Side-chain edits in a nanobody against a PucR helix-turn-helix protein

The target is a PucR C-terminal helix-turn-helix domain-containing protein from Actinomycetes: MALLAEVPQDTVRGNADVAAIARIADDSPEDLETLGTYCATGSLRRAADLLHLHHSSVARHLEQTGKTLGIDLTEPTGLLRARLALTAWRLLDE

The starting binder is a nanobody: EVQLVESGGGLVQPGGSLRLSCAASGFFFLYAILHWVRQAPGKGLEWIGRISSSRRTAYAPSLKSLVTISRDNSKNTLYLQMNSLRAEDTATYYCVRAFSSGPPTEDAHWGQGTTVTVSS

Here is the predicted structure of the unmutated complex.
């Protein structure tokens, strides 16, 4: 995480994944909460528990978000990519 | 288990200001959508507003110029700043966690509330 803080903010803002995250945050805060909780837990079941939603609702939101990002969130490299983009986006947040 | 604990209520004079706090646990506060709702004695629930994880806010139109919702993600704390308080602002104020950008439904998690009394 310290390495991401050293990246210039304009470089971070210009990243396609970060820009897509920012759009989701504005357009669908529910999808962002689902993505963030899933990324933090690594588990559909644990994310559903923390969100207090049925796992099928969580899966539906993640499928939509994955399509919007162009990221396969079920793959380890996809999950890593999403985690990095979310972390970079949160670092832009004051 | 979701816990929401409001504080900062009390007696305040008309025209005064007050900031309420809500300490949260049992969910990922960082990504949560959080709401303030109030209930005046003998009245129904009134949605005040919400704040998203990106700190974007929305408010009930009648309250938009009088209140400010903010969050401190490092302390897992939600705030409601109220200004120019009037007698009609006397109510119990609730912090609400719900999976919704719109006004919360009955299936949300609610705090116990903190009471604000605006009186001379």
């Amino acid at each position: 995480m310290a390495l991401l803080a050293e990246v210039p903010q304009d470089t971070v803002r210009g990243n396609a994944d970060v820009a897509a995250i920012a759009r989701i945050a504005d357009d669908s805060p529910e999808d962002l909460e689902t993505l963030g909780t899933y990324c933090a837990t690594g588990s559909l079941r644990r994310a559903a528990d923390l969100l207090h939603l049925h796992h099928s609702s969580v899966a539906r939101h993640l499928e939509q978000t994955g399509k919007t990002l162009g990221i396969d969130l079920t793959e380890p490299t996809g999950l890593l990519r999403a985690r990095l983009a979310l972390t970079a986006w949160r670092l832009l947040d004051e | 288990e979701v816990q929401l604990v409001e504080s900062g209520g009390g007696l305040v004079q008309p025209g005064g200001s007050l900031r309420l706090s809500c300490a949260a646990s049992g969910f990922f506060f960082l990504y949560a959508i959080l709401h303030w709702v109030r209930q005046a004695p003998g009245k129904g629930l009134e949605w005040i507003g919400r704040i998203s994880s990106s700190r974007r806010t929305a408010y009930a139109p009648s309250l938009k110029s009088l209140v400010t919702i903010s969050r401190d993600n490092s302390k897992n704390t939600l705030y409601l700043q109220m200004n120019s308080l009037r007698a009609e602002d006397t109510a119990t104020y609730y912090c609400v966690r719900a999976f919704s950008s719109g006004p919360p439904t009955e299936d949300a998690h609610w705090g116990q509330g903190t009471t604000v009394t605006v009186s001379s």

The site is mostly helical. The target presents acidic Asp26, Glu30 and Glu33, a patch around Leu50, Leu51, His52 and Leu53, and a stretch bearing Trp89, Arg90 and Asp93. All three of the binder's CDR loops reach it. Numbering runs sequentially along each chain and follows no antibody scheme. Both the structures and the effect of each edit are inferred by computation, not measured.

The first candidate carries F99K in CDR3, where Phe99 lies against the target's Glu30, Glu33, Leu51, Leu53 and His61. It ranks lower than the start, and the complex cannot be modelled reliably. Lysine might seem to suit the glutamates, but its charge apparently cannot replace the ring's packing.

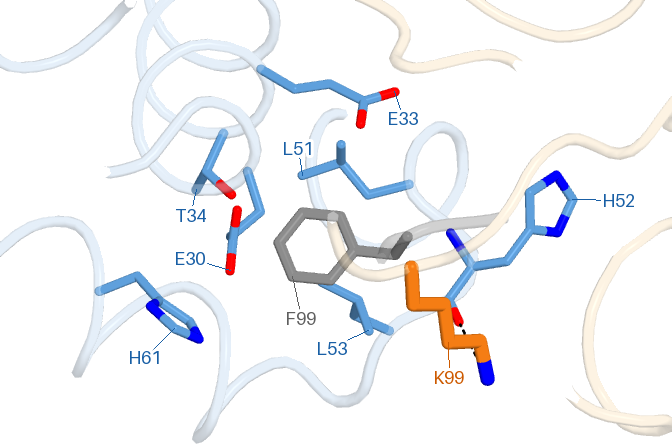
F99K, with the old side chain gray, the new one orange and target residues, including Glu30, Glu33 and His61, blue. Only one of the repeated predictions is pictured each time, with dashes for its possible hydrogen bonds; only those that persist from model to model count as bonds in the text.

Next, Y31H comes with R55M. Tyr31 in CDR1 rests on target Glu33 and Gly36, while Arg55 in CDR2 forms a salt bridge with target Asp93, close to the like-charged Arg90. The pair is predicted to diminish binding greatly. No dependable structure emerges, and the cost cannot be divided between the edits.

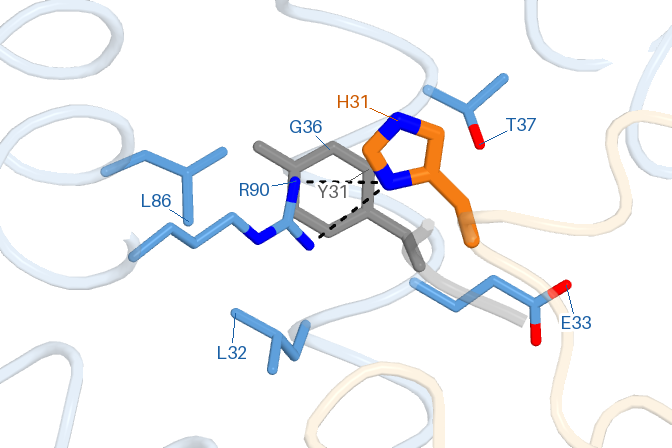
Y31H beside target Glu33, Gly36 and Arg90.

F28Q replaces a CDR1 phenylalanine that touches target Ala40. The ranking is essentially unchanged, so the start is kept. Gln28 still meets Ala40, while contacts elsewhere are both gained and lost, suggesting that this ring is dispensable.

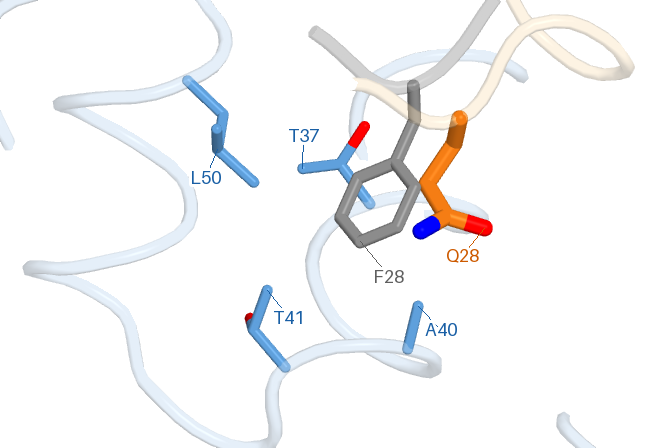
F28Q with target Thr37, Ala40 and Leu50.

In CDR2, S54V and R55K alter the serine lying on target Trp89 and the arginine paired with target Asp93. This candidate is a poorer predicted binder, with no trustworthy placement on the target. Lysine keeps the charge, so the loss could reflect arginine's geometry, serine's small polar side chain, or both.

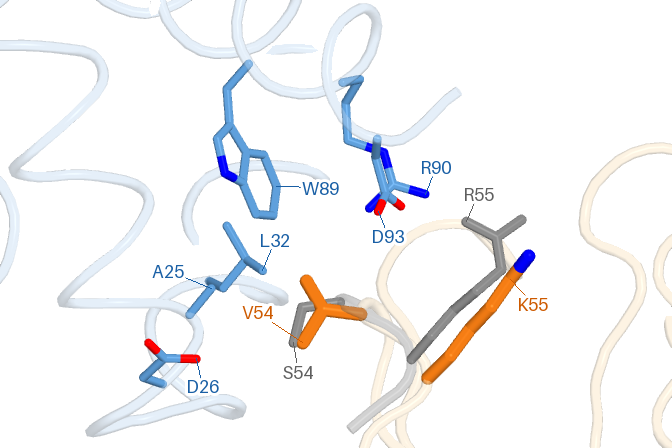
S54V and R55K near target Asp26, Trp89 and Asp93.

F28I puts a branched aliphatic side chain in place of the ring on target Ala40. It is predicted to boost binding and becomes the best design so far. Ile28 contacts the target's Thr37 and Leu50 instead, and its compact shape probably fits that surface more closely.

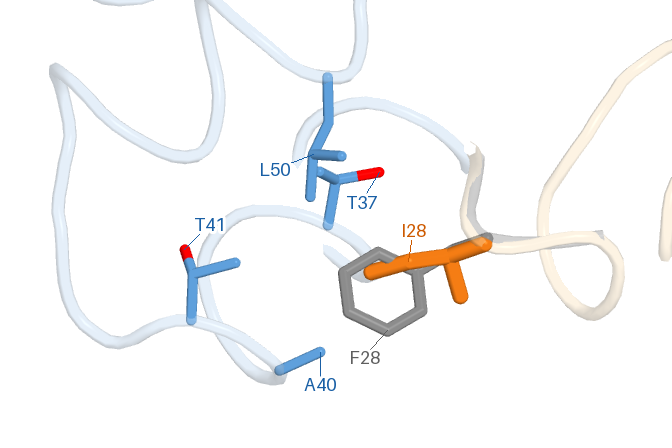
F28I among target Thr37, Ala40 and Leu50.

On that background, R97W removes a CDR3 arginine that forms a salt bridge with target Glu33, hydrogen bonds to the Leu50 backbone and leans on Leu51. The edit is computed to be favorable and is carried forward. Trp97 hydrogen bonds to Glu33 and lies against target Leu51 and His52, while the binder's Phe99 trades target Leu51 for Thr34. The indole seems to repay the lost salt bridge by covering more surface while keeping a polar link.

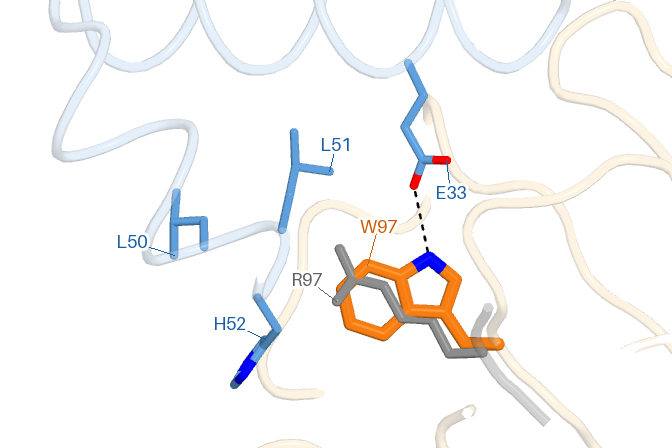
R97W with target Glu33, Leu51 and His52.

S54N is then combined with S100K. The binder's Ser54 now touches target Ala25 and Trp89 and hydrogen bonds to Asp26, whereas its Ser100 only grazes target Glu30. The candidate ranks lower than the best design so far. Both new residues keep those contacts, which leaves the drop unexplained.

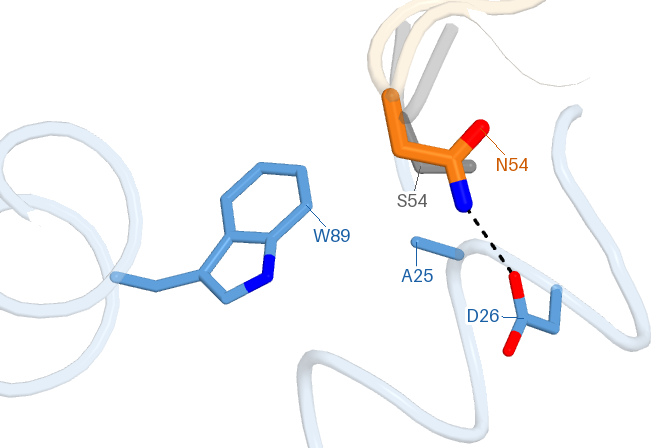
S54N beside target Ala25, Asp26 and Trp89.

F99L swaps the ring lying on target Glu30, Glu33, Thr34, Leu53 and His61 for a smaller hydrophobic group. The result is a much poorer predicted binder. Leu99 loses Thr34 and His61, though the binder's Tyr31 picks up target Leu86. Hydrophobicity alone seems insufficient here.

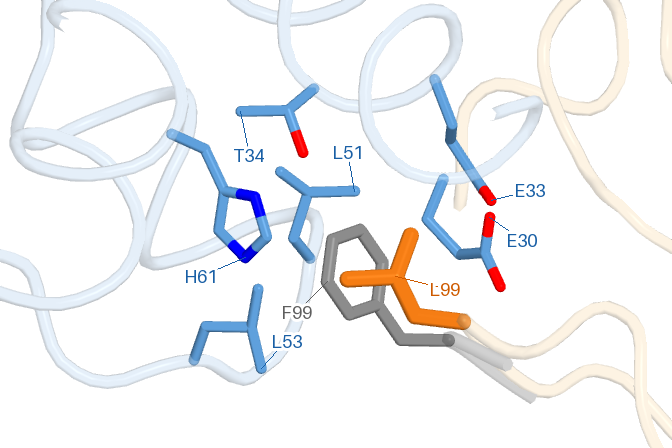
F99L among target Glu30, Glu33, Thr34, Leu53 and His61.

Y31F removes just the hydroxyl from Tyr31, which now touches target Glu33, Gly36 and Arg90. This is computed to be strongly unfavorable. Phe31 keeps Glu33 and Gly36 but meets target Leu86 in place of Arg90, so the hydroxyl may help seat the ring toward the arginine.

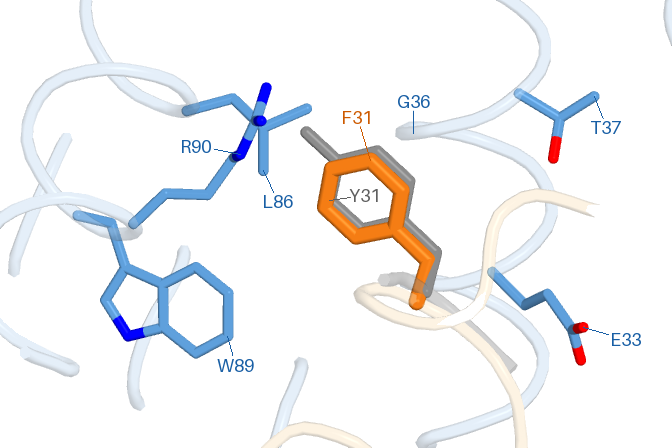
Y31F with target Glu33, Gly36, Leu86 and Arg90.

With F99S, a small polar residue replaces the ring spanning the target's glutamates, Thr34, Leu53 and His61. It ranks lower. Ser99 instead touches target Leu51 and hydrogen bonds to its backbone, and contacts shift in CDR1 and CDR2. Lost packing is the likely cost, though the contacts do not explain why serine suffers less than leucine.

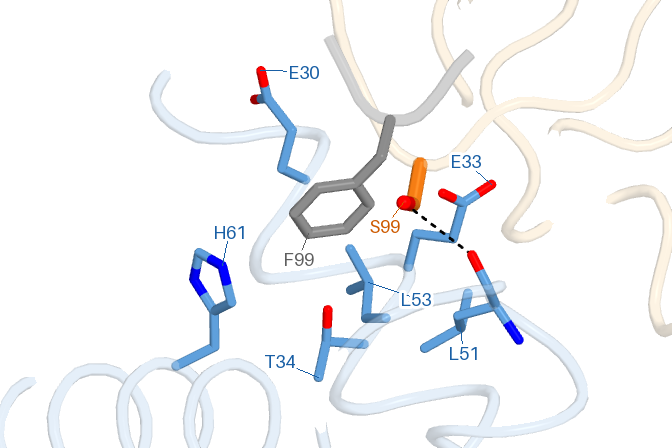
F99S near target Glu33, Leu51, Leu53 and His61.

R56N and S100T change the CDR2 arginine that forms a salt bridge with target Asp26 and the serine skimming target Glu30. Together they give a better predicted binder, and both join F28I and R97W in the best design so far. Asn56 hydrogen bonds to Asp26, while Thr100 remains marginal to Glu30. A short neutral partner may suit Asp26, but neither edit is tested alone.

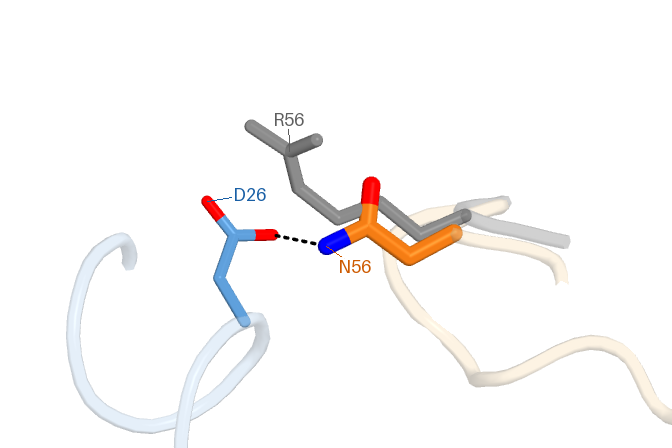
R56N beside target Asp26.

Y31L puts an aliphatic residue where tyrosine meets target Glu33, Gly36 and Arg90. It is predicted to diminish binding sharply. Leu31 reaches only Gly36 and Thr37 on the target, and the binder's Ile28, Leu30 and Ser54 also lose contacts, as though the tyrosine helps position its neighbors.

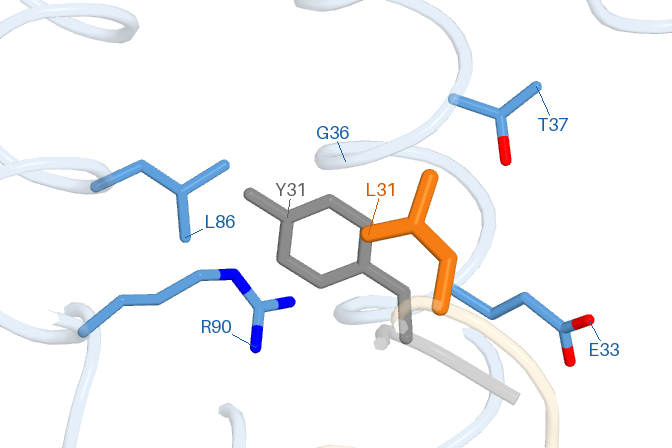
Y31L with target Glu33, Gly36, Thr37 and Arg90.

Y31Q offers a polar amide to the same target residues. This candidate ranks far lower. Gln31 touches Gly36, and both it and the binder's Ser53 hydrogen bond to target Arg90, but the Glu33 contact goes and the neighbors suffer the same losses as with leucine. Added hydrogen bonds apparently cannot stand in for the ring.

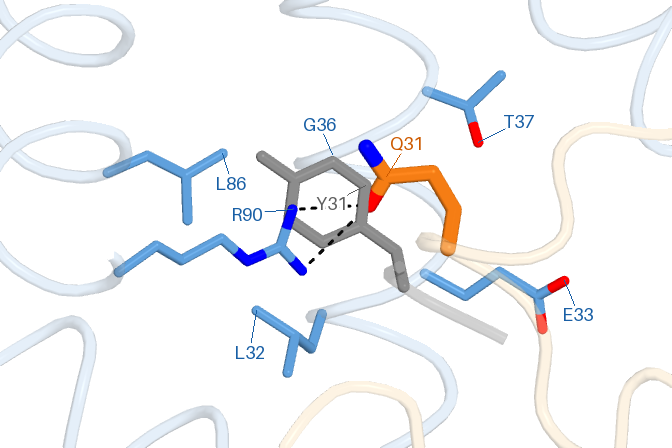
Y31Q beside target Glu33, Gly36 and Arg90.

Y31R brings a positive charge to the tyrosine's place between target Glu33 and Arg90. The edit is computed to be highly unfavorable. Repulsion from Arg90 is plausible, on top of losing the tyrosine's fit, but the modelled complex is too uncertain to tell.

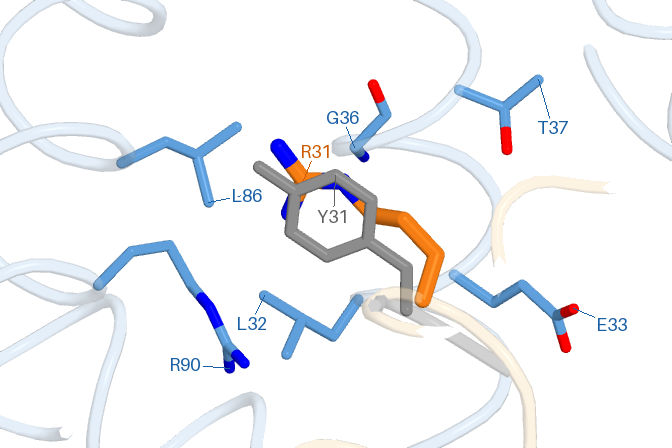
Y31R laid onto the earlier design's pose, with target Glu33, Gly36 and Arg90.

N56H exchanges the asparagine bonded to target Asp26 for histidine. It ranks lower, so Asn56 stays. His56 makes no lasting contact with the target, perhaps because its ring cannot present a donor at the angle Asp26 needs.

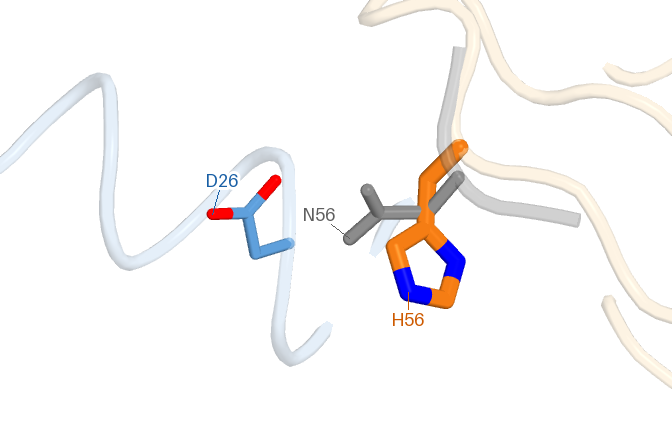
N56H next to target Asp26.

R55H and F99M together alter the salt bridge to target Asp93 and the ring over the target's Glu30, Glu33, Thr34, Leu53 and His61. Predicted binding falls steeply. His55 scarcely reaches Asp93 and Met99 misses Thr34, although the binder's Ile33 gains a backbone hydrogen bond to target Glu33. Either edit could be responsible.

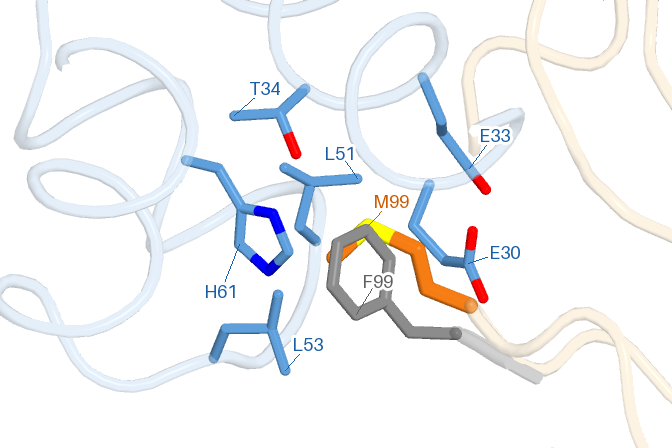
F99M among target Glu30, Glu33, Thr34, Leu53 and His61.

F99L returns, replacing the same ring in a binder that now carries Asn56 and Thr100. It is a poorer predicted binder, though by less than before. Leu99 keeps target His61 this time, and the binder's Ile33 backbone bonds to target Glu33. Target Thr34 is still lost, consistent with leucine lacking the ring's reach.

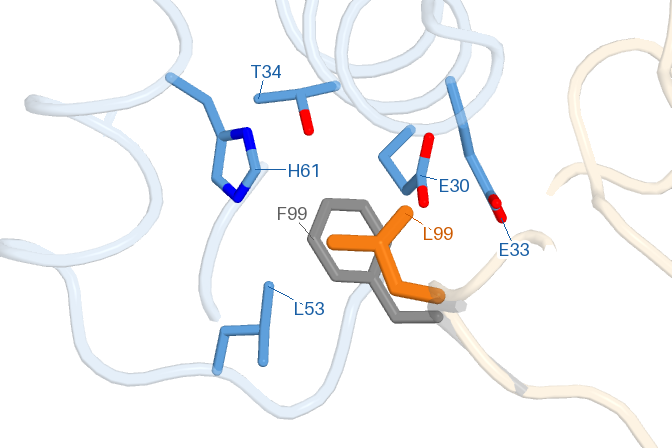
F99L with target Glu30, Glu33, Thr34, Leu53 and His61.

I28Y places an aromatic ring where the isoleucine now touches only target Thr37. The edit is computed to be unfavorable. Tyr28 reaches target Thr37, Ala40 and Leu50, yet the binder's Ser54 leaves target Trp89. The extra bulk may gain local contact at the expense of the overall fit.

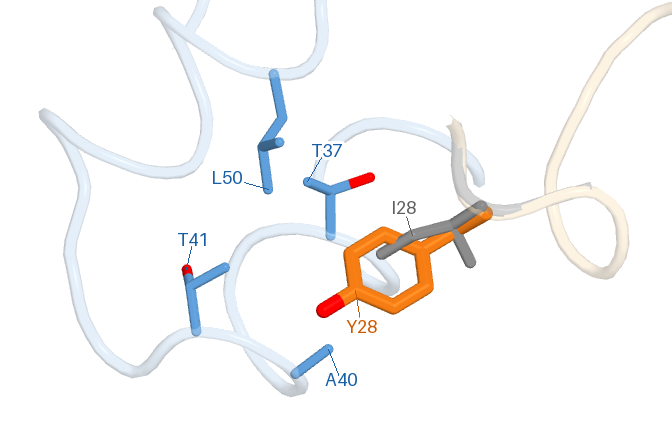
I28Y among target Thr37, Ala40 and Leu50.

The best design overall carries F28I, R56N, R97W and S100T, ranks far higher than the start and has a confidently modelled interface: EVQLVESGGGLVQPGGSLRLSCAASGFIFLYAILHWVRQAPGKGLEWIGRISSSRNTAYAPSLKSLVTISRDNSKNTLYLQMNSLRAEDTATYYCVWAFTSGPPTEDAHWGQGTTVTVSS

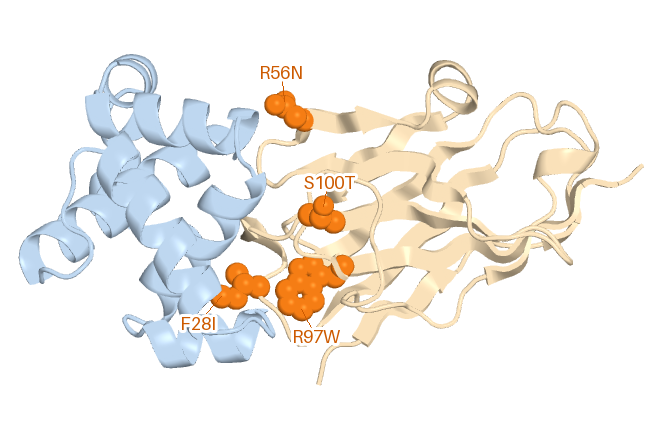
The final complex, with the target pale blue, the binder pale orange and the side chains that differ from the start as orange spheres.

The predictions favor a binder built around aromatic side chains. Position 31 wants tyrosine, with both ring and hydroxyl, against target Glu33, Gly36 and Arg90. Position 99 wants phenylalanine spanning the target's glutamates, Thr34, Leu53 and His61. At 97, tryptophan is preferred to arginine, pairing a hydrogen bond to target Glu33 with packing on Leu51 and His52. Position 28, by contrast, does better with compact isoleucine than with either ring tried.

In CDR2, the favored arrangement has Ser54 and Asn56 hydrogen bonding to target Asp26 and Arg55 paired with target Asp93, although the evidence for the binder's Ser54, Arg55 and Thr100 comes only from combined edits. The predictions argue against replacing the binder's Tyr31 or Phe99, against histidine at 56, and against adding positive charge simply because the site is acidic.